User: The target is a four helix bundle protein from the Patescibacteria group.

Target sequence: MKKIFRFREWPVYQEALNFRNWVIENIVPLIPEEERYELTSQLKRALNSIILNIAEGAYRISDKDFAHFLNNSVTSLNEAVACFDICLKDKYINKNLHAEAITLSNNLAKQLIAFHKSLMR

Starting nanobody: QVQLQESGGGLVQAGGSLRLSCAASGTDISDAMMGWYRQAPGKQREWVAGITAEGFTGYADFVKGRFTISRDNAKNTVFLQMNSLKPEDTAVYYCNRIRPSYYDEDDPWGKGTQVTVSS

The predicted pose of the binder on its target:
Amino acid sequence: MKKIFRFREWPVYQEALNFRNWVIENIVPLIPEEERYELTSQLKRALNSIILNIAEGAYRISDKDFAHFLNNSVTSLNEAVACFDICLKDKYINKNLHAEAITLSNNLAKQLIAFHKSLMR
Amino acid sequence: QVQLQESGGGLVQAGGSLRLSCAASGTDISDAMMGWYRQAPGKQREWVAGITAEGFTGYADFVKGRFTISRDNAKNTVFLQMNSLKPEDTAVYYCNRIRPSYYDEDDPWGKGTQVTVSS
């Protein structure tokens, strides 16, 4: 019997979930309340979009259609990184926490790019 | 004829460790995304861990850092190191490819390897 929701087993999907949880636990609480409907909302949408694009790409007929959704996931990750830069410039987070966020972002980006390349082979 | 052969299971006390192996024959798994799965009696088979050809890993929430998936492509083999075992880990463990496309069929499932964790 075919598994219906295979994307849940992909390491990149699990890493995207872990990345979002880390940001929610470590970055979001440090963003001031006045940012709730601005920066915080934008960051959460970007985090969700990374995950949702992986899921939406699943079960596409062609690998090229799936690769398009993975590219959207990378674009959303870039948006999250920009939010981290704003947090640093506005002094919501310190340099060490920002560097940690960037390291995790790079790790996720590498996984998205590797998976995208595997679909184009 | 693709065959996946799981081994390394056994009876172990809670807190113990086991190392499972999955040897593939009839196919080269070095470019494949591979997963470990488990099935307890009366339950559906559930995903435990995955590893990409590039070595990126992912784990189900219940693993909580206790298990480590790895691969040795020269031996066409995938491993699951299981530490801090709990009675709820008792199940038959299987490996298979993690297919990115819905339209791909699973490889024929092996017999699995029984893991039994006593309290």

Reply: All structures and binding outcomes here are predicted rather than measured.

User: Numbering sequentially along each chain, the first change is D106I, in CDR3. Asp106 forms a salt bridge with target Arg6. Does D106I make the nanobody a weaker binder?

Reply: Yes, it is predicted to be far weaker, with no reliable binding pose. Isoleucine cannot pair with arginine's charge, so the salt bridge probably matters. The starting design remains the parent.

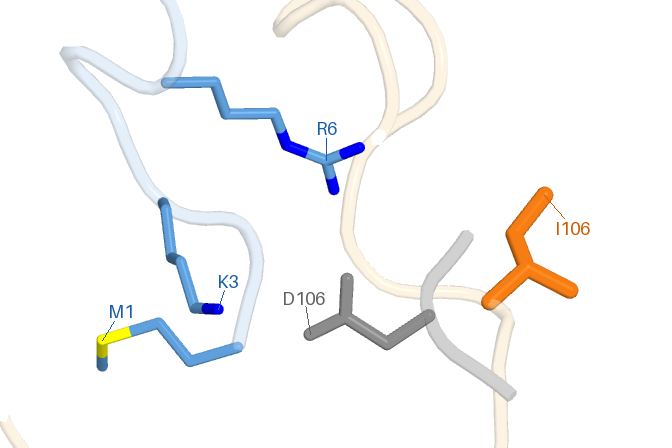
D106I laid onto the parent's pose near target Arg6, with the old side chain gray, the new one orange and target residues blue. Here and below, any dashes link polar atoms that lie close in one sampled model; the discussion ignores those that don't recur across predictions.

User: In CDR2, Glu54 rests against target Ala114 and pairs with Arg121. Does E54V do anything to binding?

Reply: Yes, it sharply weakens predicted binding and leaves the placement uncertain. Valine's branched, nonpolar side chain may fit this spot poorly.

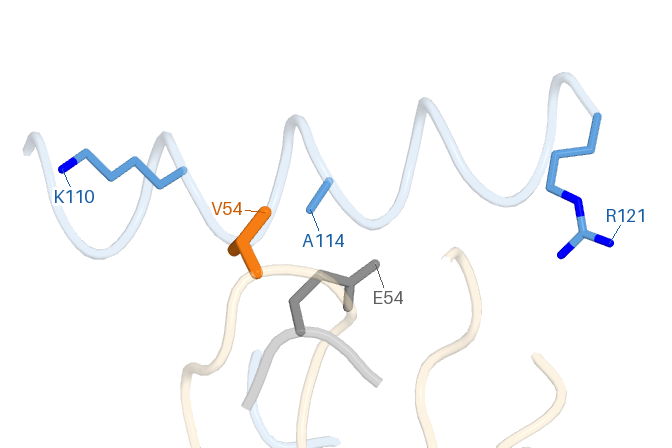
E54V with target Ala114 and Arg121.

User: Phe56, also in CDR2, lies against target Lys110 and Gln111. Is F56I an improvement?

Reply: No, a large predicted regression, without a dependable pose. In this loop, isoleucine probably cannot replace the flat ring's cover over those long side chains.

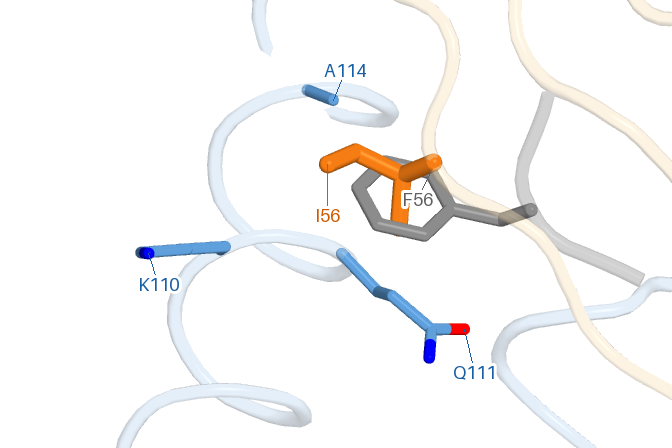
F56I with target Lys110 and Gln111.

User: Does E54D, shortening the acid that reaches target Ala114 and Arg121, undermine what the parent does well?

Reply: No, it keeps pace in the predictions, though the parent stays. Asp54 only grazes Ala114 and loses the salt bridge, so that bridge seems dispensable.

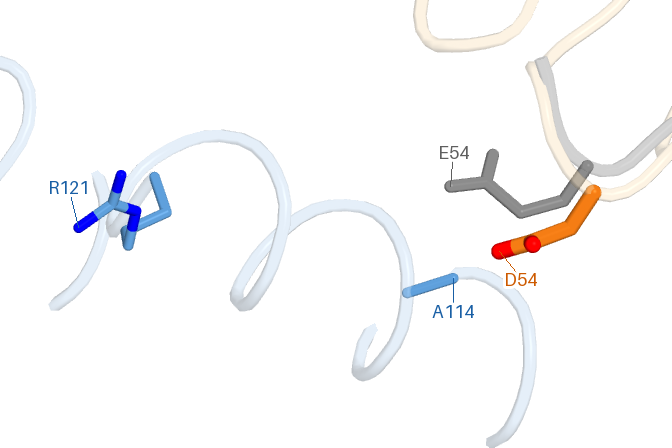
E54D with target Ala114 and Arg121.

User: In CDR3, Arg99 leans on target Arg6, Ser101 brushes it, and Tyr102 contacts target Ile4 and Tyr59. Is R99D+S101W+Y102F worse than the parent?

Reply: Yes, it is predicted to be much worse, and no clear pose emerges. Charge reversal or added bulk could disturb the loop, but no single change can be blamed.

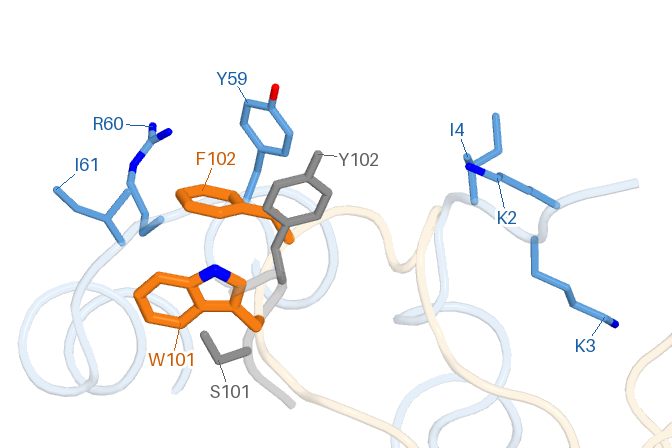
S101W and Y102F near target Lys3, Ile4 and Tyr59.

User: Glu105 in CDR3 forms a salt bridge with target Lys2. After E105S, does the nanobody bind more or less avidly?

Reply: Apparently neither; predicted binding is about the same, and the parent stays. Ser105 makes no lasting target contact, suggesting that this bridge contributes little.

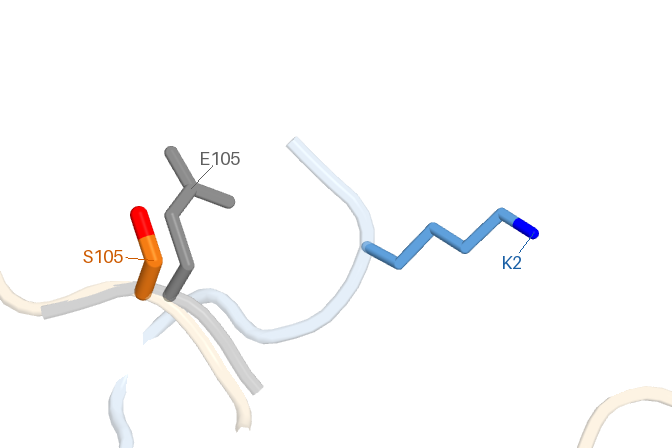
E105S with target Lys2.

User: Ile98 in CDR3 lightly touches target Glu9 and Trp10. Does I98F weaken binding?

Reply: Yes, greatly, in a prediction that yields no trustworthy pose. The ring may be too bulky for the space beside those residues.

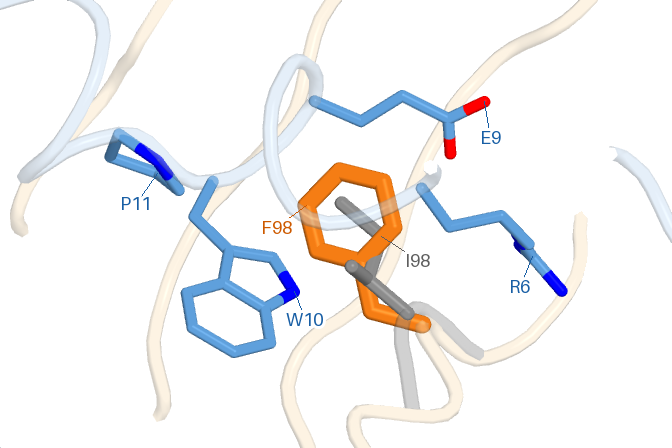
I98F with target Glu9 and Trp10.

User: Gly58 in CDR2 just grazes target Pro11. Does G58R affect binding at all?

Reply: Yes, modelled binding falls steeply and the pose becomes uncertain. Having no side chain may be what lets Pro11 approach, whereas arginine would crowd it.

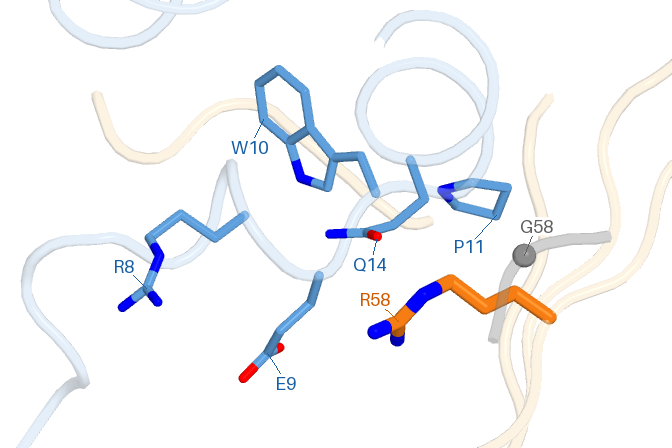
G58R with target Glu9, Pro11 and Gln14.

User: Tyr103 in CDR3 touches target Ile61, and its backbone hydrogen-bonds to target Lys2. Does Y103D represent an improvement?

Reply: Yes, a predicted improvement, and it becomes the parent. Asp103 holds no steady target contact, and binder Glu105 loses its bridge to Lys2. An acid might suit the target's lysine-rich start, but the contacts do not explain the gain.

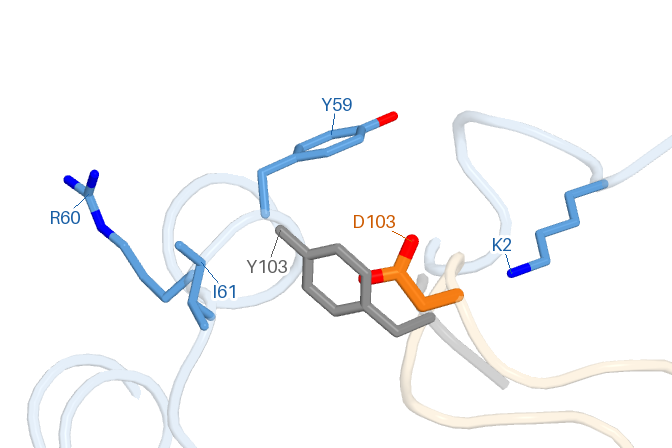
Y103D with target Lys2 and Ile61.

User: Ile51 in CDR2 skims target Pro11, Ile98 now presses on target Glu9, and Asp106 pairs with Arg6. Does I51V+I98V+D106E undermine the parent?

Reply: Yes, severely, according to the prediction, which gives no convincing pose. Each swap is conservative, so the fit may depend on exact side-chain length, though their effects cannot be separated.

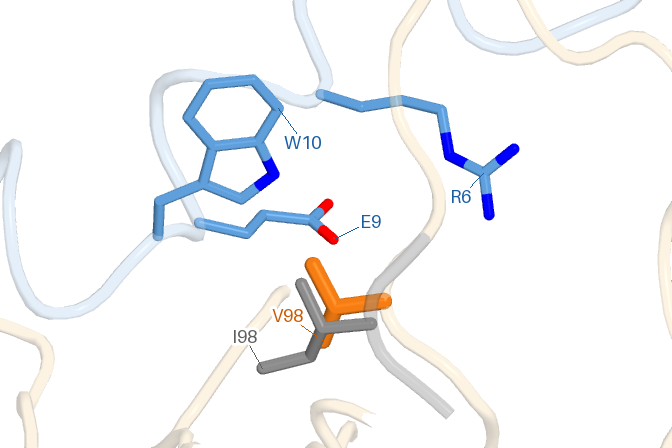
I98V with target Arg6, Glu9 and Trp10.

User: Gly50 in CDR2 brushes target Pro11, Phe56 covers target Lys110, Gln111 and Ala114, and Asp106 binds Arg6. Is G50T+F56H+D106L worse than the parent?

Reply: Yes, far worse as modelled, with the placement unresolved. Losing the acid at 106 could be enough, judging from D106I, but the other changes may contribute.

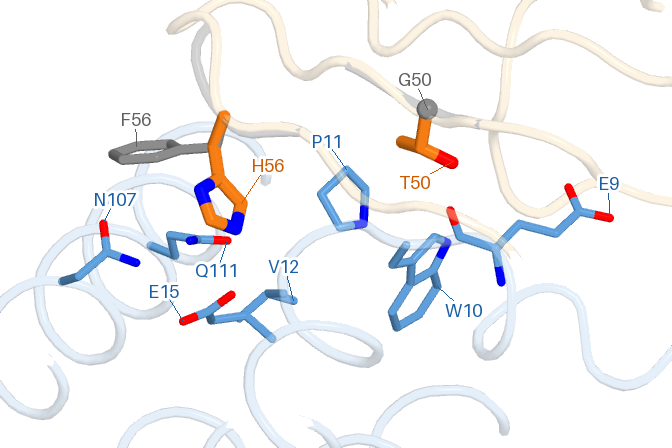
G50T and F56H laid onto the parent's pose near target Pro11 and Gln111.

User: Pro100 in CDR3 makes only glancing contact with target Trp10, Phe66, Phe115 and Leu119. After P100M, is binding more or less avid?

Reply: More avid, the prediction suggests, so this is the new parent. Met100 nestles against Trp10 and Leu119. Its longer, flexible side chain probably fills a hydrophobic patch that proline hardly reaches.

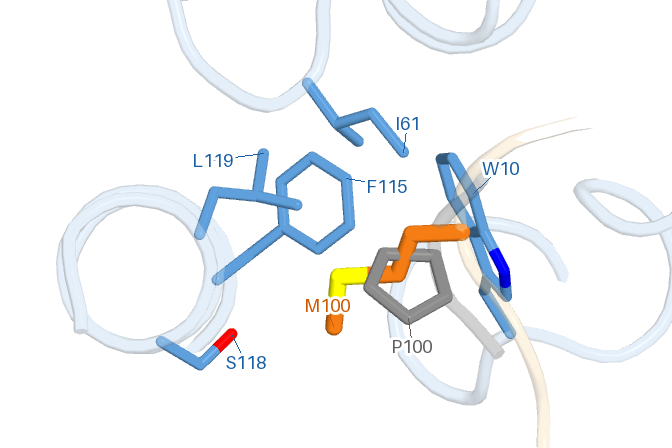
P100M with target Trp10, Phe115 and Leu119.

User: In this parent, Glu54 rests on target Ala114. Does E54W make a weaker binder?

Reply: Yes, a much weaker one by prediction. Trp54 spreads over Ala114, Phe115 and Ser118, so the contacts do not account for the loss. Touching more of the target is no guarantee of a gain.

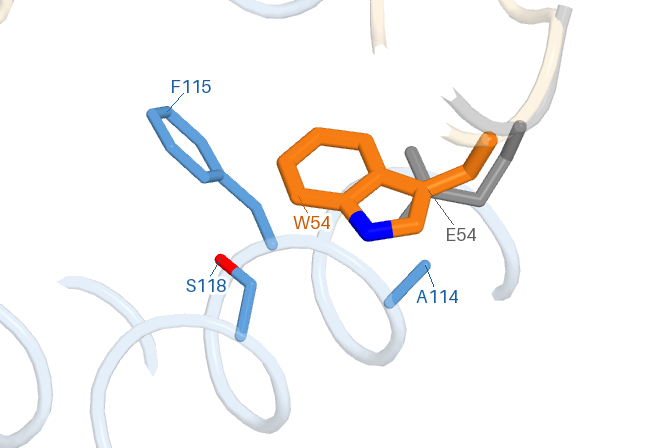
E54W with target Ala114, Phe115 and Ser118.

User: Glu105 now has no stable target contact. Does E105D do anything to binding?

Reply: Not really, it is predicted to be neutral, and the parent stays. Asp105 also stays clear of the target, which likely explains the tolerance. Binder Glu54 regains its bridge to target Arg121, without evident benefit.

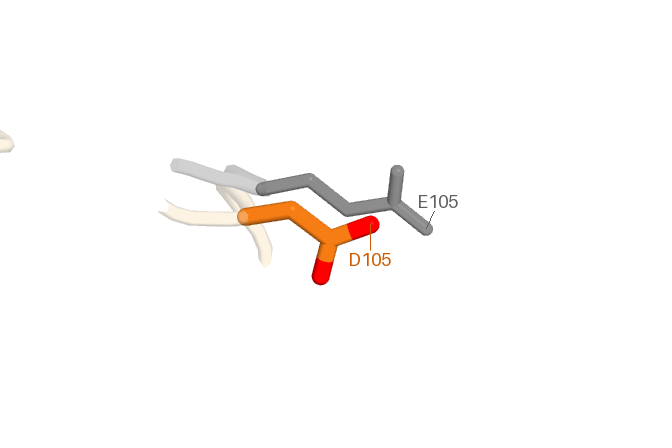
E105D, with no target residue close enough to be drawn.

User: Tyr102 sits against target Ile4 and Tyr59. Is Y102W an improvement?

Reply: No, computed binding is neither better nor worse, so the change is not kept. Trp102 meets the same residues, suggesting that either aromatic ring serves.

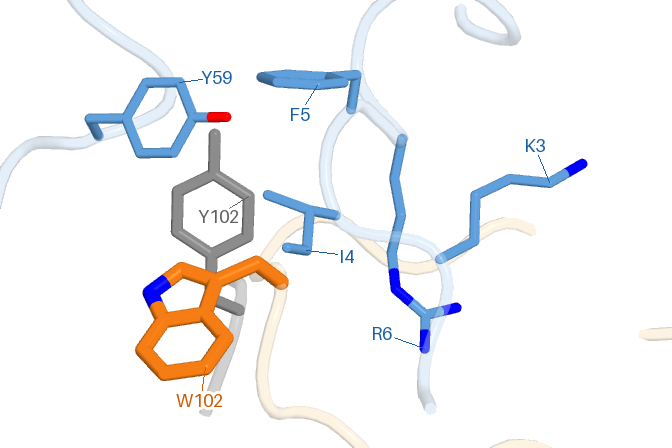
Y102W with target Ile4 and Tyr59.

User: Phe56 still covers target Lys110, Gln111 and Ala114. Does F56S undermine the parent?

Reply: Yes, heavily, in a prediction with no credible pose. With Glu54 alongside, little serine probably leaves too much of that helix uncovered.

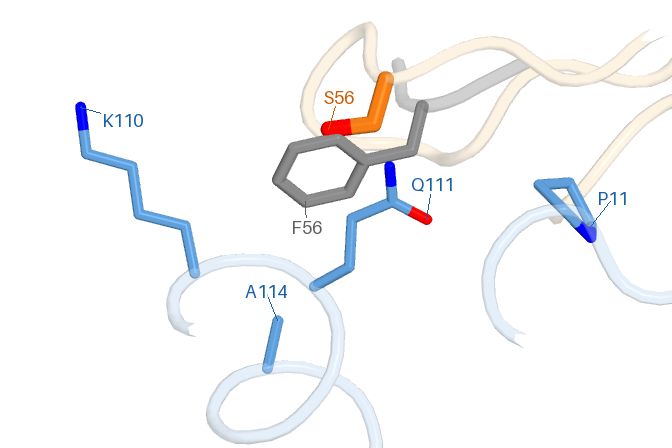
F56S with target Lys110, Gln111 and Ala114.

User: Glu54 touches target Ala114, Phe56 touches Lys110, Gln111 and Ala114, and Asp103 has no persistent contact. Is E54W+F56S+D103Y worse than the parent?

Reply: No, it is predicted to be better, and becomes the parent. Trp54 lies on target Ala114, Phe115 and Ser118, Ser56 meets Gln111, and Tyr103 makes no steady contact. New hydrogen bonds join binder Trp47 to the backbone of target Glu9, and the backbones of binder Thr57 and Tyr59 to target Gln111 and Glu15, respectively. Met100 lets go of target Leu119.

E54W and F56S each fare badly alone. Together, tryptophan may take over the ring's job while serine makes room for CDR2 to settle closer. D103Y comes with them, however, so the pair's effect is not isolated.

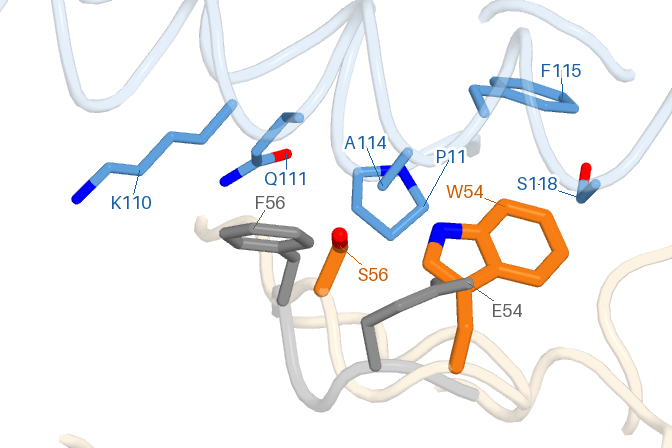
E54W and F56S with target Gln111, Ala114, Phe115 and Ser118.

User: Which design is best overall?

Reply: That one, predicted to bind far better than the start, with a confidently modelled interface. It carries E54W+F56S+P100M, with position 103 back to tyrosine.

Final sequence: QVQLQESGGGLVQAGGSLRLSCAASGTDISDAMMGWYRQAPGKQREWVAGITAWGSTGYADFVKGRFTISRDNAKNTVFLQMNSLKPEDTAVYYCNRIRMSYYDEDDPWGKGTQVTVSS

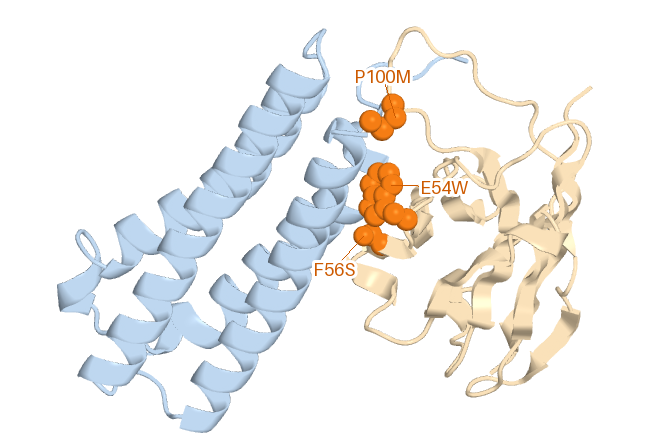
The final complex, with the target pale blue, the binder pale orange and side chains that differ from the start as orange spheres.

User: What does this target want from a binder?

Reply: The predictions favor hydrophobic cover on target Trp10 and Phe115, supplied by binder Met33 and Met100. They favor an acid facing target Arg6, namely Asp106, with backbone hydrogen bonds from Ser101 and Asp104. Framework Tyr37 and Trp47 hold target Glu9, Thr52 meets target Pro11, and tyrosine or tryptophan at 102 covers target Ile4 and Tyr59.

Against the target helix around Gln111 and Ala114, they favor one large ring in CDR2: Phe56 with an acid at 54 or, in the best design, Trp54 with a small Ser56. Position 105 is tolerant, and the salt bridges to target Lys2 and Arg121 appear optional.

The predictions argue against a hydrophobic residue at 106, extra bulk at 58 or 98, valine at 54, and changing either ring position in a way that leaves both 54 and 56 aromatic, or neither.